Side chains for a polar, loop-rich site on a Chloroflexota restriction endonuclease

This site is awkward because it offers so little grease. The target is a restriction endonuclease from Chloroflexota (possibly just one domain of it), and the surface in question is mostly loops plus a few helix ends. It presents an exposed tyrosine, a lysine, several amide side chains, small hydroxyl residues, glycines and a good deal of exposed backbone. A binder has to satisfy those polar groups while still finding something to pack against. Everything below, structures and binding effects alike, was computed and not measured, so whether any of these designs really binds is unknown.

Target sequence: MEIRELHTLEDIRRRLDRIHSFQSENPYPEYEDIAAWFDYLNSIKSIQGNFNNDIGFVSTLLAKRYLEEEFNLQGFNAADKPQGAPGLDIDVKLPDGRHLVAEIKTTSPYKSNDLGAQQINTFRNDFKKLREANADIKIFFVTEPRTFELMKLDKYKTLLTGVHVVLLPSGEEFVA

Starting minibinder, 77 residues: QDIDDYLDQLENQFKDALKQAAQQLRQAVRQQMEAQGASEEAIAEAMAAIDNIEENAMEQFWQALINLNDDYEELQQ

Predicted structure:
């Protein structure tokens, strides 16, 4: 683990510790005291910060661990790329000289049997980035088991031809 | 099936409103930073931060749709 990655996890832990301390010092308000509930929830929200970014970072660490184990990845720093930065989530040269690119999706489908319409659009953008990349190894990481199973549908699988689809953290995979 | 169409309609309405608000914010922030002589690198970082905010807002809305779909499924039982 790189030093800046550790510092990022330490910051996440410190914010969680602050939430714990806040709850230890502040009992739940009475149900009738709506203003106190508003203040309580806003305090937690203020301490928590951007939880989706924290999950995105930890998901990148999961992908890093998989790549270290399966592809001997070395020297990758998940803390180097800012959230919202353009381009591929992972774009590295392996020790054996091969070029590896990957995208990571944490999306939970909101329909019972498919991704939602705009969720599909965000996936197509990632598929396009992977398809257009001139790389030796292409990986599409997902963290939701339902999303992993949906990628096996022909309409998605045909857009992922030659891409390794990997479910994190388990490492279960198929090649489209 | 009717629930899927309803969820898609809500999502499209939210996405359109969010896209419009985010575009207005990008334009306002860029204009202010240019007026203050900010570098193109600083402007690009600000634009990336706005893109991240937009993505996070969309993800929070998707969680609301997941909850709504779950509630609908429960009522059908």
């Amino acid at each position: 683990m790189e030093i800046r990655e550790l510092h990022t996890l330490e910051d996440i832990r410190r914010r969680l510790d602050r939430i714990h301390s806040f709850q230890s010092e502040n009992p739940y308000p009475e149900y009738e005291d709506i203003a106190a509930w508003f203040d309580y929830l806003n305090s937690i929200k203020s301490i928590q910060g951007n939880f989706n970014n924290d999950i995105g970072f930890v998901s990148t660490l999961l992908a890093k661990r998989y790549l270290e184990e399966e592809f001997n990845l070395q020297g990758f720093n998940a803390a180097d790329k800012p959230q919202g930065a353009p381009g591929l989530d992972i774009d590295v040269k392996l020790p054996d000289g091969r070029h590896l690119v990957a995208e990571i999706k944490t999306t939970s489908p909101y329909k019972s049997n498919d991704l939602g319409a705009q969720q599909i659009n965000t996936f197509r953008n990632d598929f396009k980035k992977l398809r257009e990349a001139n790389a030796d190894i292409k990986i599409f990481f997902v963290t939701e088991p339902r999303t992993f199973e949906l990628m096996k549908l022909d309409k998605y699988k045909t857009l992922l031809t030659g891409v390794h689809v990997v479910l994190l953290p388990s490492g279960e995979e198929f090649v489209a | 099936q009717d629930i899927d169409d309803y969820l898609d309609q809500l999502e499209n309405q939210f996405k359109d409103a969010l896209k419009q608000a985010a575009q207005q914010l990008r334009q306002a922030v860029r204009q202010q930073m240019e007026a203050q002589g900010a570098s193109e690198e600083a402007i690009a970082e600000a634009m990336a931060a706005i893109d991240n905010i937009e993505e996070n807002a969309m993800e929070q809305f998707w969680q609301a749709l997941i909850n709504l779909n779950d509630d609908y499924e429960e009522l059908q039982q």

Two binder helices made the contacts. On helix 1, D4 and L7 packed against the target's K111 and Y110. D8 formed a salt bridge with K111 and hydrogen bonds to Y110 and the backbone of A117, while E11 hydrogen-bonded to Y110 and the backbone of Q118. N12 and K15 also met Q118. On helix 2, W62 packed on T107, Y110, Q119 and T122, L65 and I66 packed on Y110, N52 and N56 handled the target's N50 and N53, and N69 and E73 hydrogen-bonded to S112. Each trial below was compared with the working design, meaning the best one so far.

Trial 1 was E11D, on helix 1. The predicted grip of the E11D variant on the target loosened by a large margin, and the working design kept E11. The glutamate had hydrogen-bonded to Y110 and the backbone of Q118 and packed on both residues. The aspartate variant gave no reliable pose, so its contacts can't be read. The negative charge was still there on a shorter side chain, so charge alone was evidently not enough in this design.

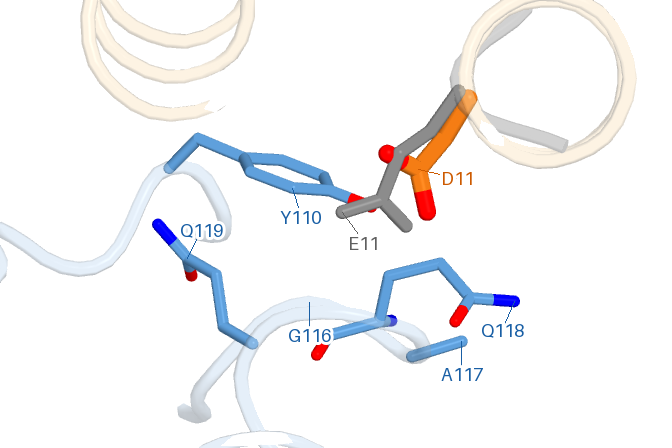
Close-up of E11D laid onto the earlier design's pose, with the old side chain in gray, the new one in orange and target residues Y110, G116, A117, Q118 and Q119 in blue. Dashes in these pictures mark polar contacts in a single prediction; a bond that most other predictions lack is treated as absent in the text.

Trial 2 was L65Y, on helix 2. What happened to predicted binding with L65Y is that it went down, and far down, so L65 stayed. The leucine had packed on the target's Y110. With tyrosine there, the model could not settle on a trustworthy arrangement. A plausible reason is size: tyrosine is bulkier than leucine and may not fit in the same space beside Y110.

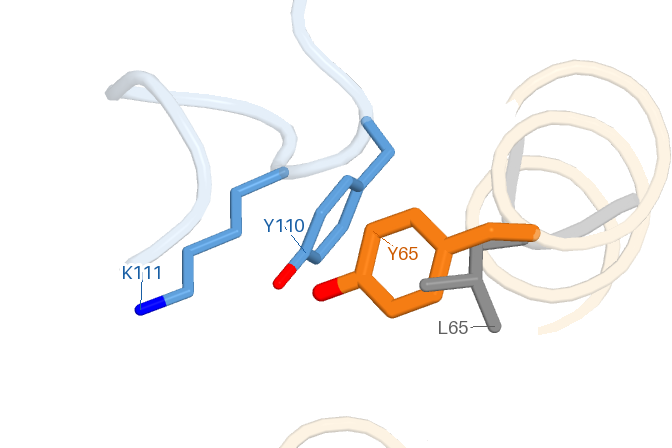
Close-up of L65Y laid onto the earlier design's pose, with target residues Y110 and K111.

Trial 3 was D8Q, on helix 1. For the D8Q variant, the predicted strength of binding shrank greatly, and D8 was retained. This aspartate had paired with K111 through a salt bridge and hydrogen-bonded to Y110 and the backbone of A117. Glutamine can still hydrogen-bond, but it has no charge to offer the lysine, which probably accounts for at least part of the loss. No dependable pose came back to show what remained.

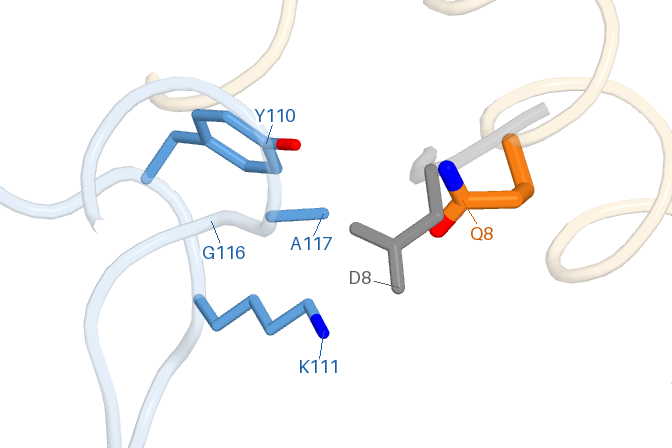
Close-up of D8Q laid onto the earlier design's pose, with target residues Y110, K111, G116 and A117.

Trial 4 combined K15Y on helix 1 with I66Q on helix 2. In our computational screen, the pair was predicted to strengthen binding, and both substitutions went into the working design. Y15 packed on Q118 just as K15 had. Q66 kept its packing on Y110 and exchanged the isoleucine's packing on S108 for a hydrogen bond to it. Elsewhere, E11 gained a hydrogen bond to the backbone of A117 as D8 lost its own, and E59 gained one to T107. A polar side chain facing a serine hydroxyl makes chemical sense, but the two changes arrived together and the credit can't be divided.

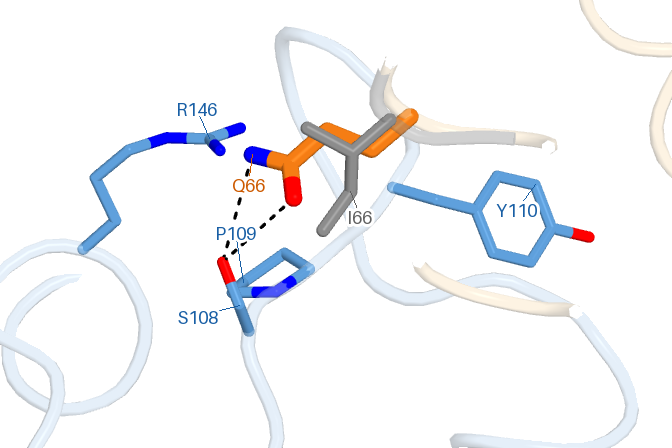
Close-up of I66Q, with target residues S108, P109, Y110 and R146.

Trial 5 was Q66K, at the helix 2 position that had just changed. Q66K appeared inconsequential for predicted binding, and the working design kept Q66. The lysine still packed on Y110 but no longer hydrogen-bonded to S108, and D8 lost its hydrogen bond to Y110. On contacts alone one might have expected a penalty. The surviving contact with the tyrosine may be what kept things level.

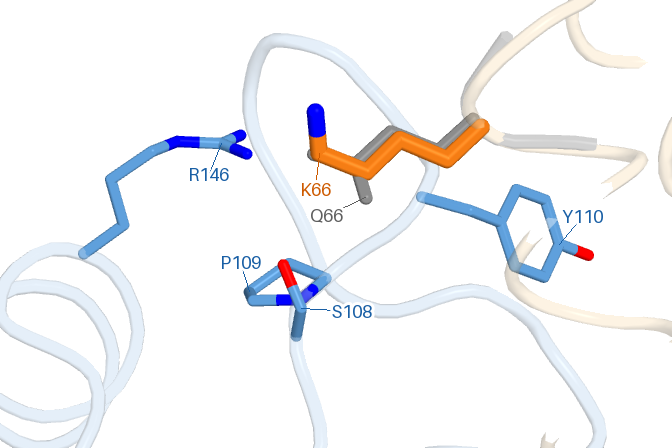
Close-up of Q66K, with target residues S108, P109, Y110 and R146.

Trial 6 paired N56F with L65D, both on helix 2. The predicted grip of the N56F and L65D variant on the target loosened badly, and neither substitution was kept. N56 had hydrogen-bonded to the target's N50 and N53, which a phenylalanine side chain cannot do. L65 had packed on Y110, where aspartate puts a charge in place of a greasy side chain. Either change could plausibly hurt, but the trial doesn't separate them, and the variant had no pose worth interpreting.

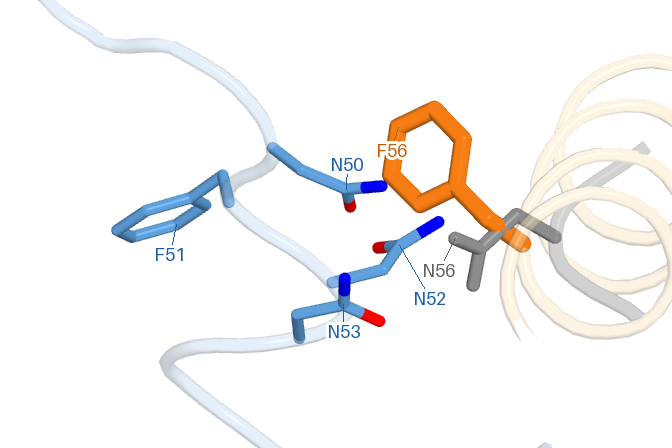
Close-up of N56F laid onto the earlier design's pose, with target residues N50, F51, N52 and N53.

Trial 7 paired L7K with E11L, both on helix 1. What happened to predicted binding with L7K and E11L is that it went down sharply, so L7 and E11 stayed. L7 had packed on Y110. E11 had by now hydrogen-bonded to Y110 and to the backbone of A117, Q118 and Q119. Leucine's side chain can make none of those hydrogen bonds, a likely contributor, though the share owed to L7K is unknown. The modelled complex was too uncertain to show any replacement contacts.

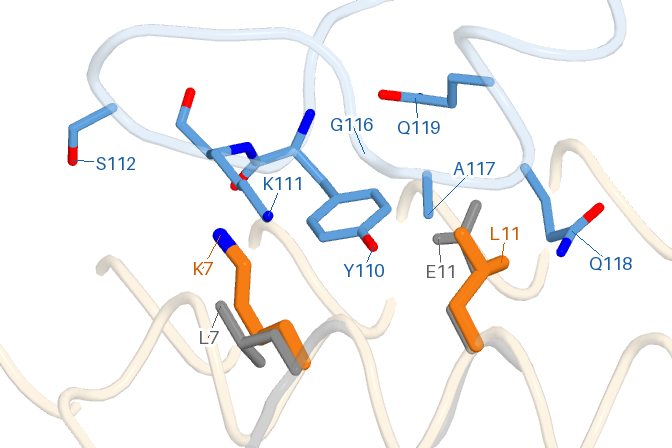
Close-up of E11L and L7K laid onto the earlier design's pose, with target residues Y110, K111, S112, G116, A117, Q118 and Q119.

Trial 8 paired D4A on helix 1 with N69V on helix 2. For the D4A and N69V variant, the predicted strength of binding shrank, plainly though not drastically, and the working design was unchanged. D4 had packed on K111, and A4 was left with only marginal contact there. N69 had hydrogen-bonded to S112, whereas V69 merely grazed S112 and Y110. D8 also lost its hydrogen bond to Y110. Swapping two polar side chains for nonpolar ones at a polar edge probably cost something, but how much each one cost can't be told.

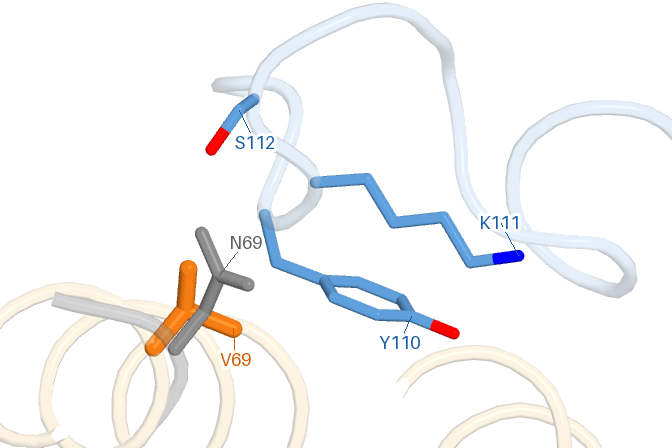
Close-up of N69V, with target residues Y110, K111 and S112.

Trial 9 returned to the same two positions with D4L and N69D. In our computational screen, this pair was predicted to weaken binding, by a large margin, and D4 and N69 remained. D4L removed a negative charge beside K111, and N69D introduced one where a neutral amide had hydrogen-bonded to S112. Those charge changes may be involved, but the pose was not reliable and the two effects stay tangled.

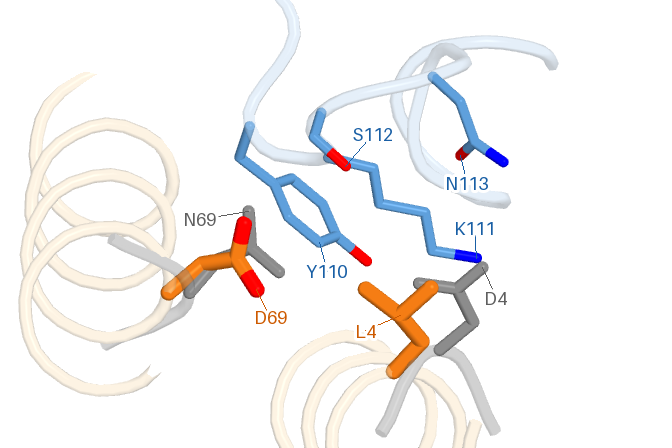
Close-up of N69D and D4L, with target residues Y110, K111, S112 and N113.

Trial 10 was E11M, on helix 1. E11M appeared strongly detrimental to predicted binding, so E11 stayed. Methionine is about as long as glutamate but uncharged, and its side chain is a poor substitute for a carboxylate that was hydrogen-bonding to Y110 and to the backbone of A117, Q118 and Q119. Losing that polar group is the likely problem, although no confident structure was available to check.

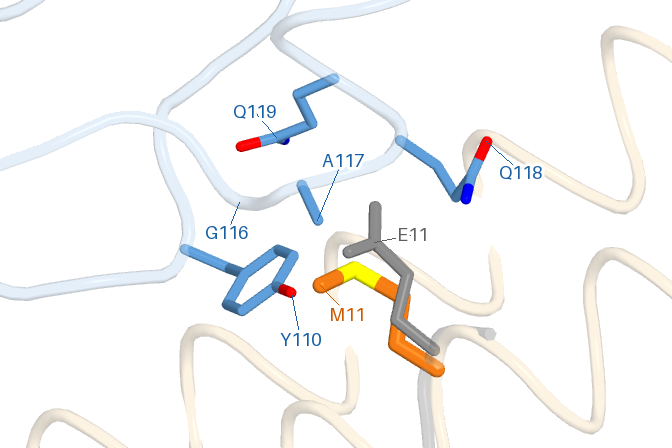
Close-up of E11M laid onto the earlier design's pose, with target residues Y110, G116, A117, Q118 and Q119.

Trial 11 was E11I, at the same position. The predicted grip of the E11I variant on the target loosened severely, and E11 was kept again. Isoleucine is nonpolar and branched, with nothing to offer Y110 or the exposed backbone of A117, Q118 and Q119. The inference is the same as for methionine: this spot calls for a polar partner. Here too, the new contacts could not be modelled with confidence.

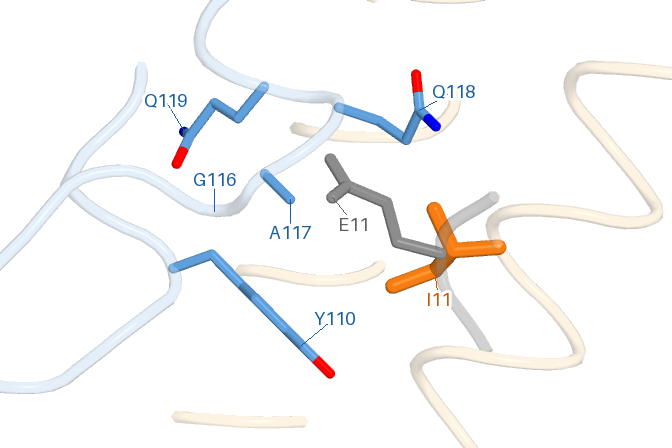
Close-up of E11I, with target residues Y110, G116, A117, Q118 and Q119.

Trial 12 was E11K, which reversed the charge at that position. What happened to predicted binding with E11K is that it went down by a wide margin, and the glutamate stayed in place. Lysine is long and polar and can hydrogen-bond, so polarity by itself doesn't appear sufficient next to Y110 and the A117 to Q119 backbone. The sign of the charge probably matters, though the variant's own pose was unclear.

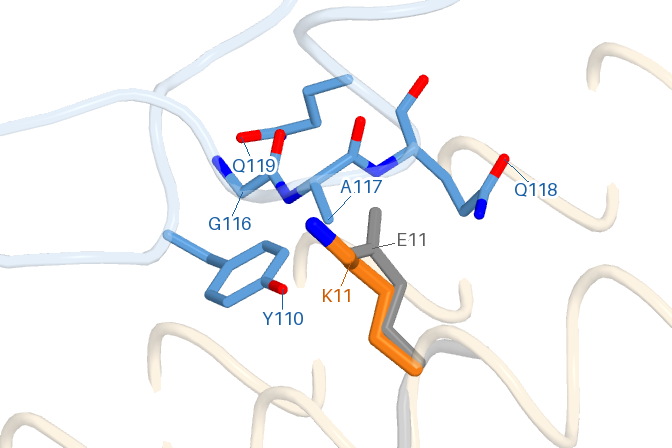
Close-up of E11K laid onto the earlier design's pose, with target residues Y110, G116, A117, Q118 and Q119.

Trial 13 was D51N, on helix 2. For the D51N variant, the predicted strength of binding grew, and N51 joined the working design. D51 had made only fleeting contact with the target's G84. N51 packed on that glycine, and its side chain hydrogen-bonded to the glycine's backbone. Asparagine is almost the same size as aspartate but neutral, so the amide probably suits this stretch of backbone better than a carboxylate.

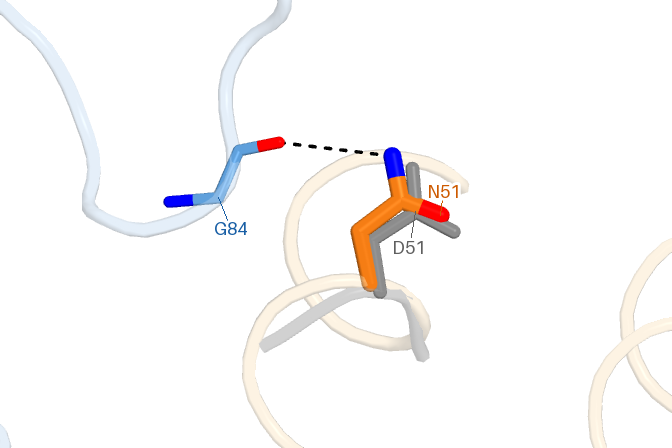
Close-up of D51N, with target residue G84.

Trial 14 was E11N, back on helix 1. In our computational screen, E11N was predicted to weaken binding, again heavily, and E11 was retained. The glutamate was now also packing on G116 and A117 besides its hydrogen bonds to Y110 and the backbone of A117, Q118 and Q119. Asparagine is both shorter and neutral, so this trial couldn't say which difference mattered. The model gave no firm placement for it.

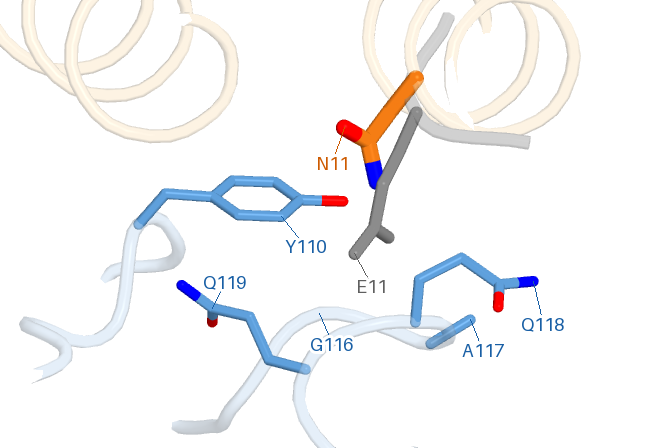
Close-up of E11N laid onto the earlier design's pose, with target residues Y110, G116, A117, Q118 and Q119.

Trial 15 was Q60D, on helix 2. Q60D appeared inconsequential for predicted binding, and Q60 stayed. The glutamine had been only marginally in touch with the target's N52, while the aspartate hydrogen-bonded to it. The contacts don't explain why that brought no gain; one polar contact at the rim may simply be worth little.

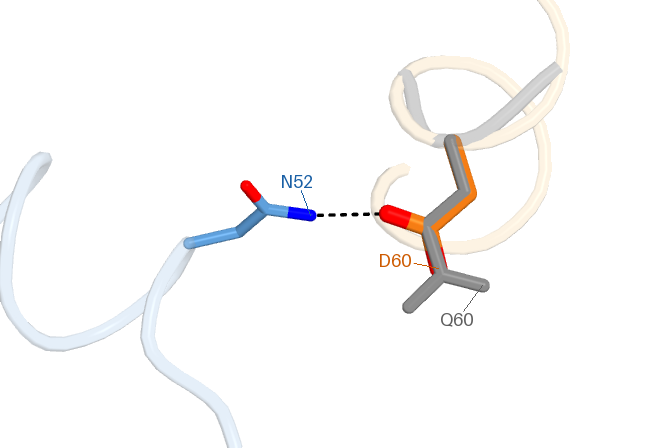
Close-up of Q60D, with target residue N52.

Trial 16 was E11D, the substitution from trial 1, now made alongside Y15, Q66 and N51. The predicted grip of the E11D variant on the target tightened, and D11 entered the working design. D11 kept the hydrogen bonds to Y110 and the backbone of Q118 but gave up those to the backbone of A117 and Q119. D8 then hydrogen-bonded to the backbone of A117 and packed on it. Asparagine, nearly the same size, had fared far worse in this same background, which points to the negative charge. Which earlier change made the shorter acid acceptable is not shown.

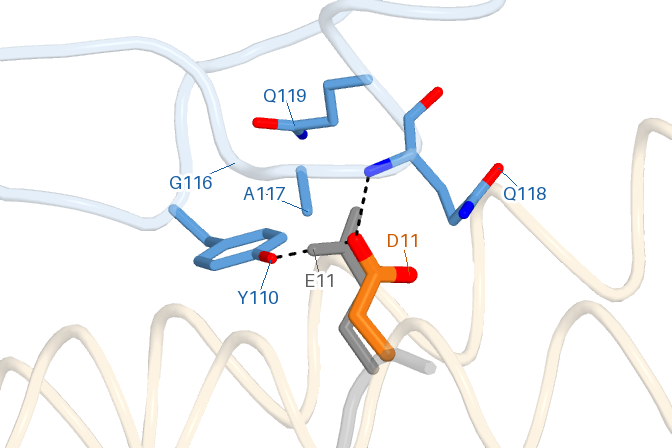
Close-up of E11D, with target residues Y110, G116, A117, Q118 and Q119.

Trial 17 was Q9E, on helix 1. What happened to predicted binding with Q9E is that it stayed put, and Q9 was kept. Neither side chain made lasting contact with the target, so a neutral result is unsurprising even though a charge was added.

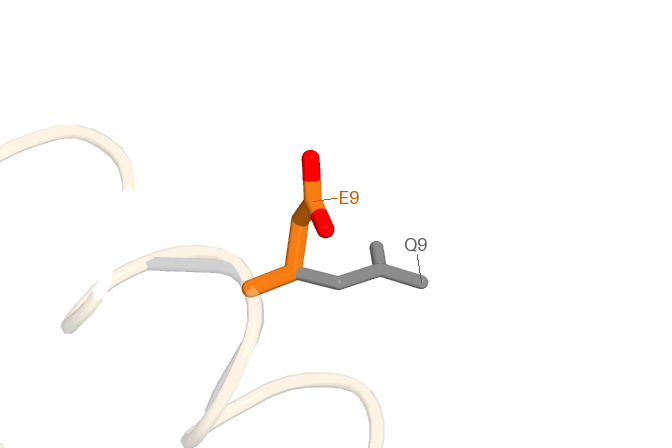
Close-up of Q9E, where no target residue is close enough to be drawn.

Trial 18 was Q60D once more, now with D11 in place. For the Q60D variant, the predicted strength of binding persisted, and the working design kept Q60. D60 again hydrogen-bonded to the target's N52. E59 also packed on T107, and N69 gained a hydrogen bond to the backbone of Y110. The contacts improved on paper without a predicted benefit, and they don't explain why.

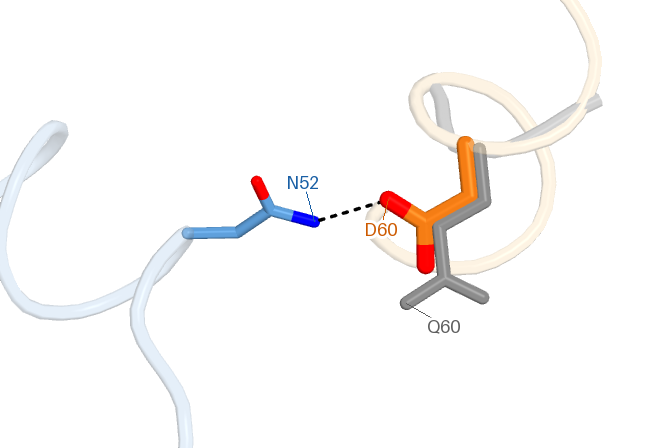
Close-up of Q60D, with target residue N52.

The best design overall was therefore the one from trial 16, carrying E11D, K15Y, D51N and I66Q. It was predicted to bind far better than the starting minibinder.

Final design: QDIDDYLDQLDNQFYDALKQAAQQLRQAVRQQMEAQGASEEAIAEAMAAINNIEENAMEQFWQALQNLNDDYEELQQ

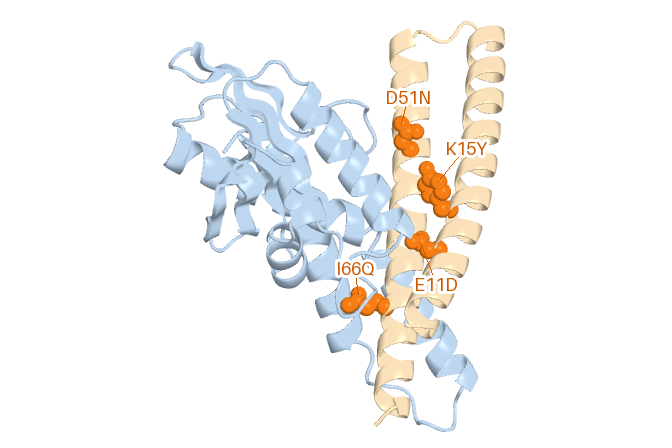
The whole final complex, with the target in pale blue, the binder in pale orange and the side chains that differ from the start as orange spheres.

So what do the predictions favor here? Above all, acids on helix 1. Position 8 favors aspartate, which meets K111, Y110 and the A117 backbone; glutamine did badly. Position 11 favors a carboxylate near Y110 and Q118. Methionine, isoleucine, lysine and asparagine each failed there on their own, and leucine failed alongside L7K. Aspartate was favored over glutamate only once the other changes were in, so its length depends on context. On helix 2, position 65 favors leucine against Y110: tyrosine did poorly alone, and aspartate did poorly together with N56F. Position 51 favors a neutral asparagine at G84. Position 66 accepts glutamine or lysine about equally, and the gain from I66Q can't be separated from K15Y. At positions 4 and 69, keeping aspartate near K111 and asparagine near S112 looks prudent, though they were only ever changed together. L7, N56 and W62 make sensible contacts, but the first two were never tested alone and the tryptophan was never tested at all. Positions 9 and 60 look tolerant of an acid. The main things to avoid are losing or reversing the negative charge at position 11, neutralizing position 8, and assuming that an extra hydrogen bond at the rim will improve predicted binding.